A nanobody against carbon monoxide dehydrogenase subunit G

The surface this nanobody covers on Sulfuracidifex carbon monoxide dehydrogenase subunit G is formed by a helix, neighbouring strands and nearby loops. It is largely hydrophobic, with some polar and charged side chains. All structures and binding outcomes here are computed, and none is backed by a laboratory measurement.

Target sequence: MELQGEEKIKDDTKLIEFLSKKENLICCIPGVVEKDGDKFLSKTKVGFISLELKGEIKDFQVDGNKFINVIEIQGAGMEITVKTTLEVEKMILKWKVEYQAEGGLAQSFKKIIDSQAEKVAKDIINCSLQKSGALS

Starting nanobody: EVQLVESGGGLVQAGGSLRLSCAASGFTISRNVMTWYRQAPGKEREWVAAIISGDLIDYADSVKGRFTISRDNSKNTVYLQMNSLKPEDTAVYYCNVYIFRNGRLVKEYWGQGTQVTVSS

Predicted complex (target, then binder):
Amino acid sequence: MELQGEEKIKDDTKLIEFLSKKENLICCIPGVVEKDGDKFLSKTKVGFISLELKGEIKDFQVDGNKFINVIEIQGAGMEITVKTTLEVEKMILKWKVEYQAEGGLAQSFKKIIDSQAEKVAKDIINCSLQKSGALS
Amino acid sequence: EVQLVESGGGLVQAGGSLRLSCAASGFTISRNVMTWYRQAPGKEREWVAAIISGDLIDYADSVKGRFTISRDNSKNTVYLQMNSLKPEDTAVYYCNVYIFRNGRLVKEYWGQGTQVTVSS
């Protein structure tokens, strides 16, 4: 599954500085209640179901204005791998999220995962824009 | 004690309809993941449809548009309305629940299954 989008921003440099720090990524993940280095615990609500999810940043690459991270999430009888690609250039943030869910509940949760992936991606982007001061 | 009891299976001609029921006890269906699976002889179990709290519903591509999952919370019962049945729908249909506590999957329960046979 793949999601992508673009956001207009007012400051490339501030956003690049923000996105270069791994801790800033974790701080913008919705529902994080505990963190320890690359690992975090998130509690999130999908419909009426509250879920506890364990996450870990497995890869975090910064190459000038390009950013790649890989997060592995475990919980709800599943393992979800999320790859995020970001590029900041000419007052535009381009983003792409690729995700795959495996495990016994992956099919039962497919529609939820797809809906939540879009919402979470947009929430993380907006949080990053606000906290960096790059929101236009 | 958690129990799931399927009913409504039977023999039907191609193009016909059946409604399966899954009566649940020992837990509240509206707060858990309720799923239908099916298994044809000699094949692996196949996910068919799920209904999750808040009316989140999804279907396997092979049944989309023909099958409708629903629930009646007052009867603690989940239904599978199967229309335009085909011989390839012949299987034992199982009701399943995934129980969550404190945001974690803690238990999975299965019904006994009900046979659906579609003849040409």

Numbering is sequential along each chain and follows no antibody scheme. At the start, the binder's CDR2 lies against target Phe48, Ile49 and the helix from Ser108 to Ile112, while CDR3 reaches target Leu51, Glu52, Ala76, Leu105 and Phe109. Each mutant is made from, and compared with, the working design, meaning the best one so far.

Asparagine in place of Asp58, in CDR2, gives a better predicted binder. Both side chains rest against target Lys111, so a negative charge appears unnecessary beside this lysine. Elsewhere, binder Val33 gains target Leu105, while binder Thr35 loses its hydrogen bond to target Ser108 and binder Ile52 leaves target Ile112. These mixed shifts do not clearly explain the gain. The mutant becomes the working design.

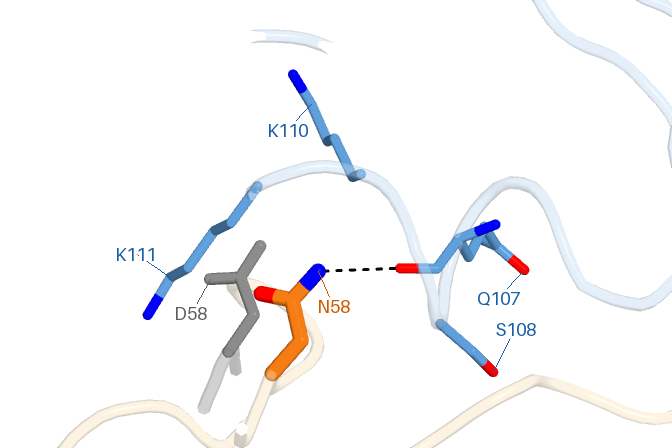
Asparagine (orange) in place of Asp58 (gray), with target Gln107, Ser108, Lys110 and Lys111 in blue. Throughout, dashed lines are the polar contacts of just the one model drawn; a bond that most other predictions lack is treated as absent in the text.

With threonine in place of Ile57, in CDR2, the modelled interaction is essentially unchanged. Either residue bonds to target Lys111 through its backbone, which probably makes the side chain unimportant. Ile57 stays.

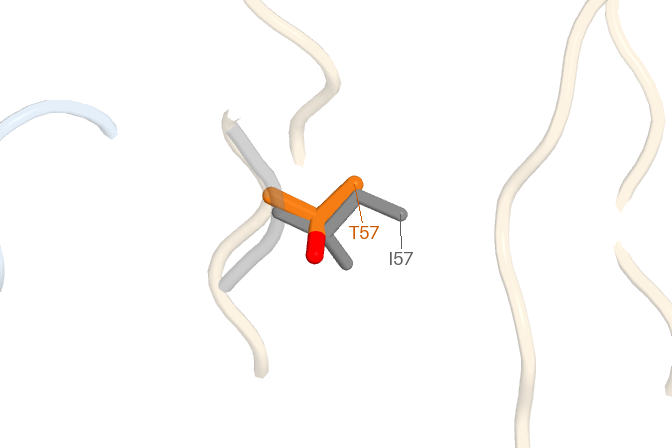
Threonine in place of Ile57, with no target residue near enough to draw.

Arginine in place of Tyr98, in CDR3, makes a poorer predicted binder and is dropped. Tyrosine lies against target Leu105 and hydrogen-bonds to the backbone of target Gly104. Arginine touches both but lacks that bond, and its charge may suit the leucine less than an aromatic ring does.

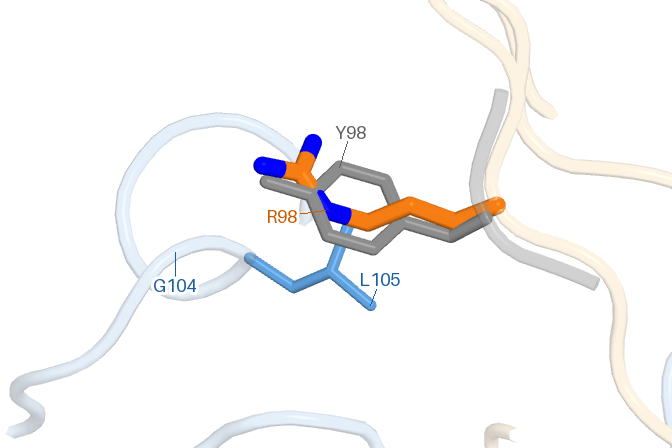
Arginine in place of Tyr98, with target Gly104 and Leu105.

Putting isoleucine in place of Thr35, in CDR1, leaves predicted binding about level. Threonine only grazes target Ser108, and isoleucine merely brushes target Leu105 and Ser108, apparently burying little extra surface. The working design keeps Thr35.

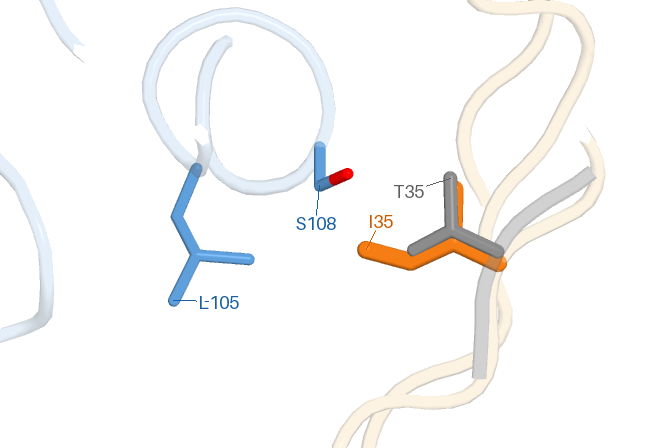
Isoleucine in place of Thr35, with target Leu105 and Ser108.

Methionine in place of Ser53 and threonine in place of Ile57, both in CDR2, make the modelled interaction stronger. Serine hardly reaches target Gly47, whereas the long, nonpolar methionine settles against target Val46 and Ile49. Binder Ile52 also gains target Ser108 and Ile112, and binder Phe100 trades target Ile49 for Phe109, though binder Tyr37 loses a hydrogen bond to target Gly104. Since Thr57 alone makes little difference, methionine is the likely source of the gain. Both mutations are carried forward.

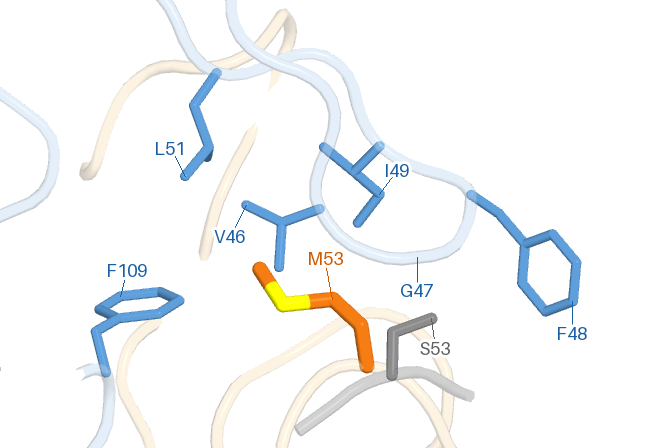
Methionine in place of Ser53, with target Val46 through Ile49, Leu51 and Phe109.

A mutant with valine in place of Ile29, in CDR1, and asparagine in place of Gly54, in CDR2, is a better predicted binder. Neither residue at 29 has a lasting target contact. Gly54 has none either, but asparagine reaches target Val46. Binder Asn58 switches its hydrogen bond from the backbone of target Gln107 to that of Ser108, against which binder Trp47 stops packing. Covering Val46 plausibly helps, although the mutations are not tested separately. Both join the working design.

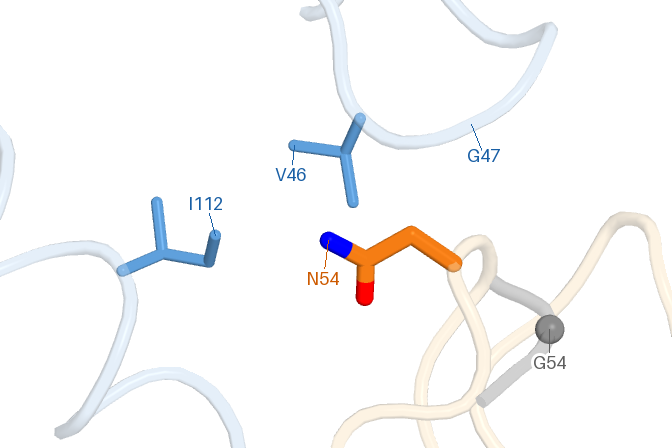
Asparagine in place of Gly54, with the old binder laid onto the new pose beside target Val46, Gly47 and Ile112.

With serine in place of Tyr98 and glutamine in place of Arg104, both in CDR3, the modelled interaction gets weaker. Serine still meets target Leu105 but has no ring to cover it, and glutamine reduces the salt bridge with target Glu52 to a hydrogen bond. Either loss could matter, and neither mutation is kept.

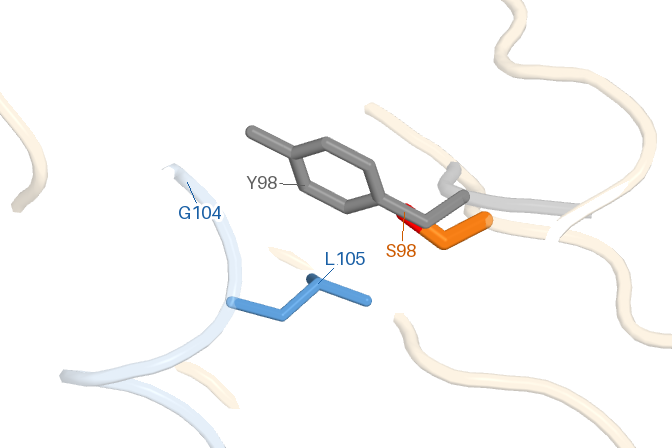
Serine in place of Tyr98, with target Gly104 and Leu105.

Glycine in place of Lys107, in CDR3, makes no appreciable difference to predicted binding. Neither residue steadily engages the target, which probably explains the tolerance. Lys107 remains.

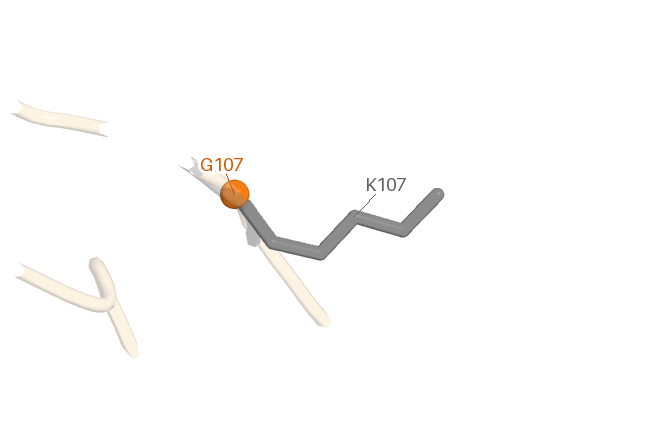
Glycine in place of Lys107, with no target residue near enough to draw.

Isoleucine in place of Phe100 and tyrosine in place of Arg104, both in CDR3, yield a much poorer predicted binder. Phenylalanine sits among target Leu51, Ala76, Leu105 and Phe109, of which the smaller isoleucine retains only Phe109. Tyrosine lies against target Glu52 and Lys54 but cannot replace the salt bridge. Lost hydrophobic packing and lost charge pairing may both contribute, and the mutant is discarded.

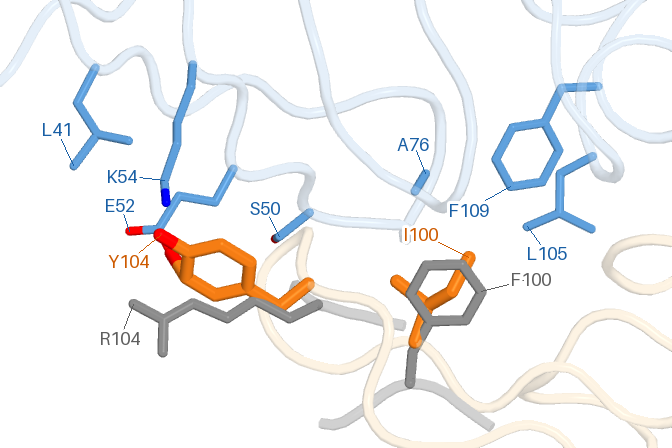
Isoleucine in place of Phe100 and tyrosine in place of Arg104, with target Glu52, Lys54, Ala76, Leu105 and Phe109.

Combining tryptophan in place of Tyr98 with isoleucine in place of Phe100 makes the modelled interaction much weaker. Tryptophan keeps the contact with target Leu105, but isoleucine leaves the phenylalanine's hydrophobic cluster for target Ile49. Both Ile100 mutants fare badly, which points to a need for the ring without isolating it. The working design stands.

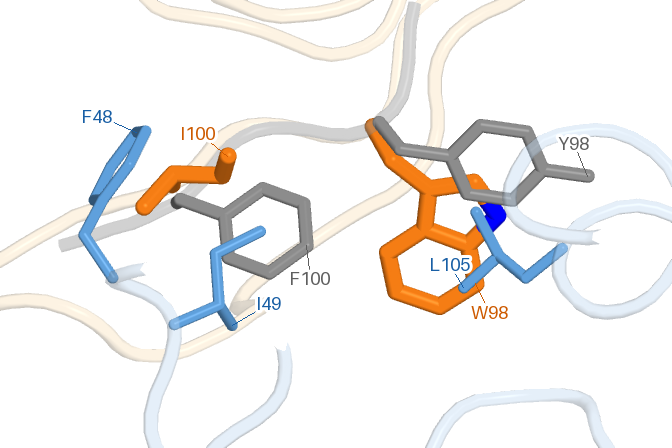
Tryptophan in place of Tyr98 and isoleucine in place of Phe100, with the old binder laid onto the new pose beside target Phe48, Ile49 and Leu105.

Serine in place of Thr35 gives a comparable predicted binder. Both small hydroxyl side chains only skim target Ser108, and binder Trp47 loses its hydrogen bond to that residue at no evident cost. Thr35 is retained.

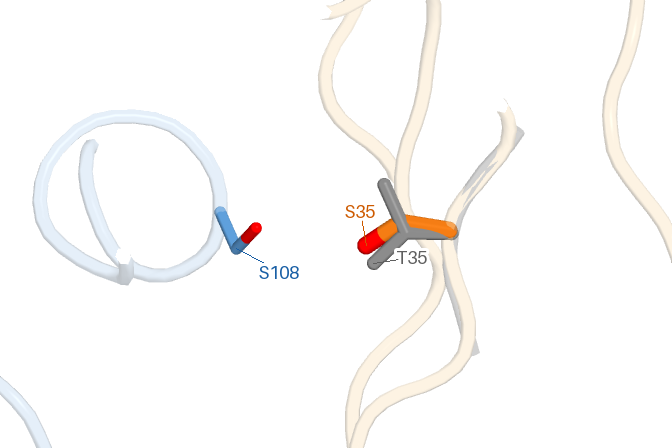
Serine in place of Thr35, with target Ser108.

With isoleucine in place of Met53 and serine in place of Gly103, in CDR2 and CDR3 respectively, the nanobody is a far poorer predicted binder. The branched isoleucine touches target Val46 through Ile49 but misses Phe109, which methionine reaches. Serine gives up glycine's backbone hydrogen bond with target Glu52 for a bond to the backbone of target Ser50. The new contacts apparently cannot replace the old ones, and both mutations are dropped.

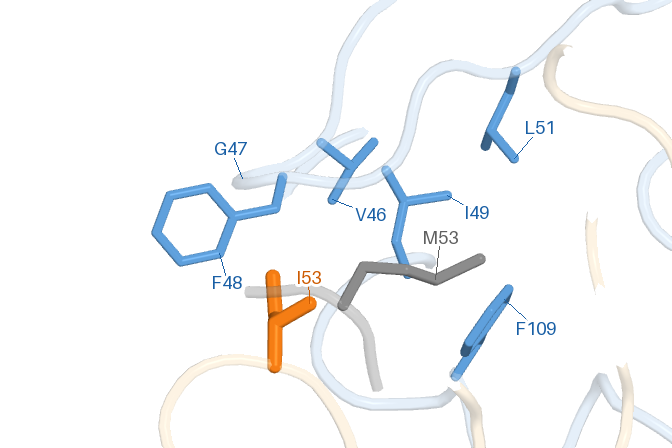
Isoleucine in place of Met53, with target Val46 through Ile49, Leu51 and Phe109.

Glycine in place of Ala50 and tryptophan in place of Asn54, both in CDR2, sharply weaken the modelled interaction. Without alanine's methyl group, position 50 scarcely meets target Ser108. Tryptophan lies against target Phe48 instead of Val46, and binder Met53 makes the same switch, suggesting that the loop is displaced. Neither mutation is adopted.

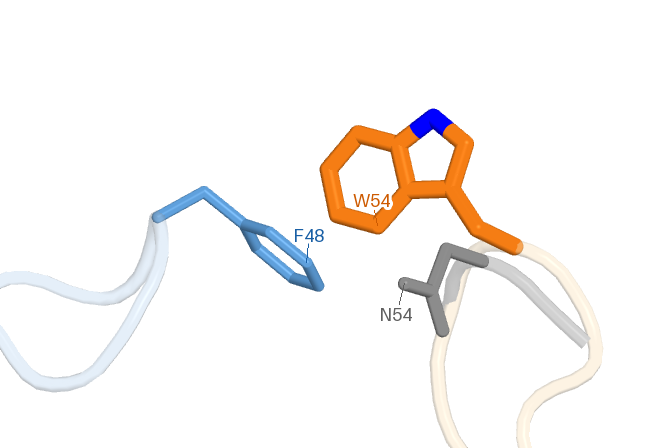
Tryptophan in place of Asn54, with the old binder laid onto the new pose beside target Phe48.

Restoring serine in place of Met53 and glycine in place of Asn54 produces a much poorer predicted binder. Serine hydrogen-bonds to the backbone of target Phe48, but these positions no longer cover target Val46, Ile49 and Phe109. A polar bond seems a poor exchange for that nonpolar burial, and Met53 and Asn54 stay.

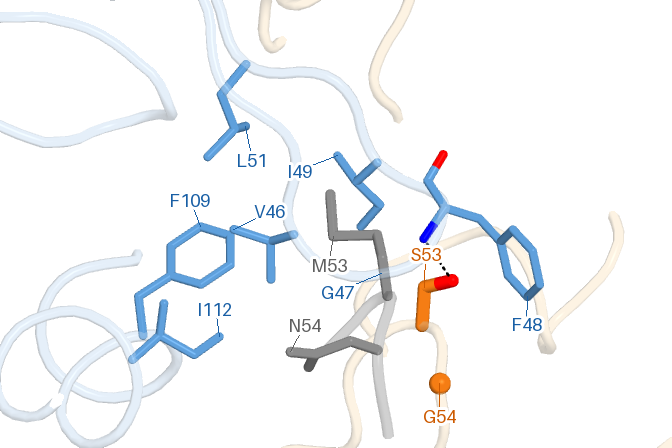
Serine in place of Met53 and glycine in place of Asn54, with target Val46 through Ile49, Leu51, Phe109 and Ile112.

Given leucine in place of Ile52, in CDR2, and isoleucine in place of Gly103, the modelled interaction gets far weaker. Leucine keeps target Ser108 and Phe109 but exchanges Val46 for Ile112. Ile103 preserves the backbone bond with target Glu52 and adds packing against that strand and target Lys43. Meanwhile, binder Met53 loses target Phe109 and binder Asn54 loses target Val46, so the new shapes may unsettle CDR2. The mutant is set aside.

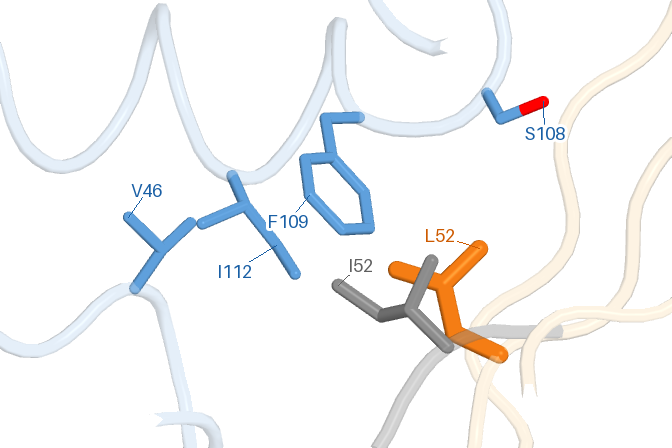
Leucine in place of Ile52, with target Val46, Ser108, Phe109 and Ile112.

Glutamate in place of Asn58 and aspartate in place of the binder's Leu105, in CDR3, make a far poorer predicted binder. Glutamate meets target Lys110 and Lys111 without forming a salt bridge, and hydrogen-bonds to the backbone of Lys111 instead of Ser108. Aspartate loses leucine's faint contact with target Gly77 and Leu105. A charge near that nonpolar surface may be costly, though the two effects cannot be separated. Neither mutation is kept.

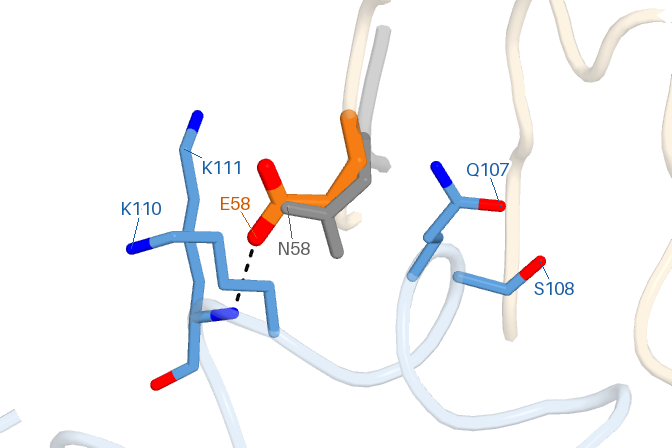
Glutamate in place of Asn58, with target Gln107, Ser108, Lys110 and Lys111.

The best design overall carries Val29, Met53, Asn54, Thr57 and Asn58. It is a far better predicted binder than the start, with moderate confidence in its modelled interface.

Final nanobody: EVQLVESGGGLVQAGGSLRLSCAASGFTVSRNVMTWYRQAPGKEREWVAAIIMNDLTNYADSVKGRFTISRDNSKNTVYLQMNSLKPEDTAVYYCNVYIFRNGRLVKEYWGQGTQVTVSS

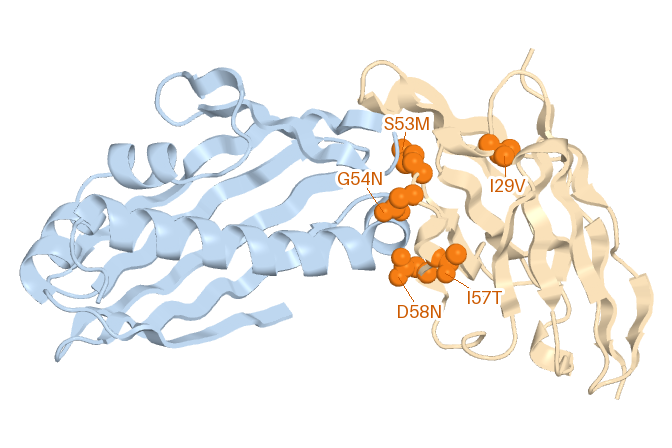
The whole final complex, with the target pale blue, the binder pale orange and side chains that differ from the start as orange spheres.

The predictions favor a binder that covers the hydrophobic surface between the target's strands and helix. In CDR2, that means Ile52 and a long nonpolar side chain such as Met53 spanning target Val46, Ile49 and Phe109, with a modest Asn54 alongside and a neutral amide at 58. In CDR3, they favor Tyr98 against target Leu105, Phe100 in the hydrophobic cluster, and Gly103 and a positive Arg104 holding target Glu52 by backbone and side chain. Support for positions 52, 54, 100, 103 and 104 comes only from paired mutations and is less certain.

The substitutions tried at binder positions 35, 57 and 107 barely alter predicted binding. The predictions argue against an acid at 58 or arginine at 98 and, from paired mutants, against shortening 53 or 100, adding a bulky ring at 54 or a side chain at 103, and removing the charge at 104.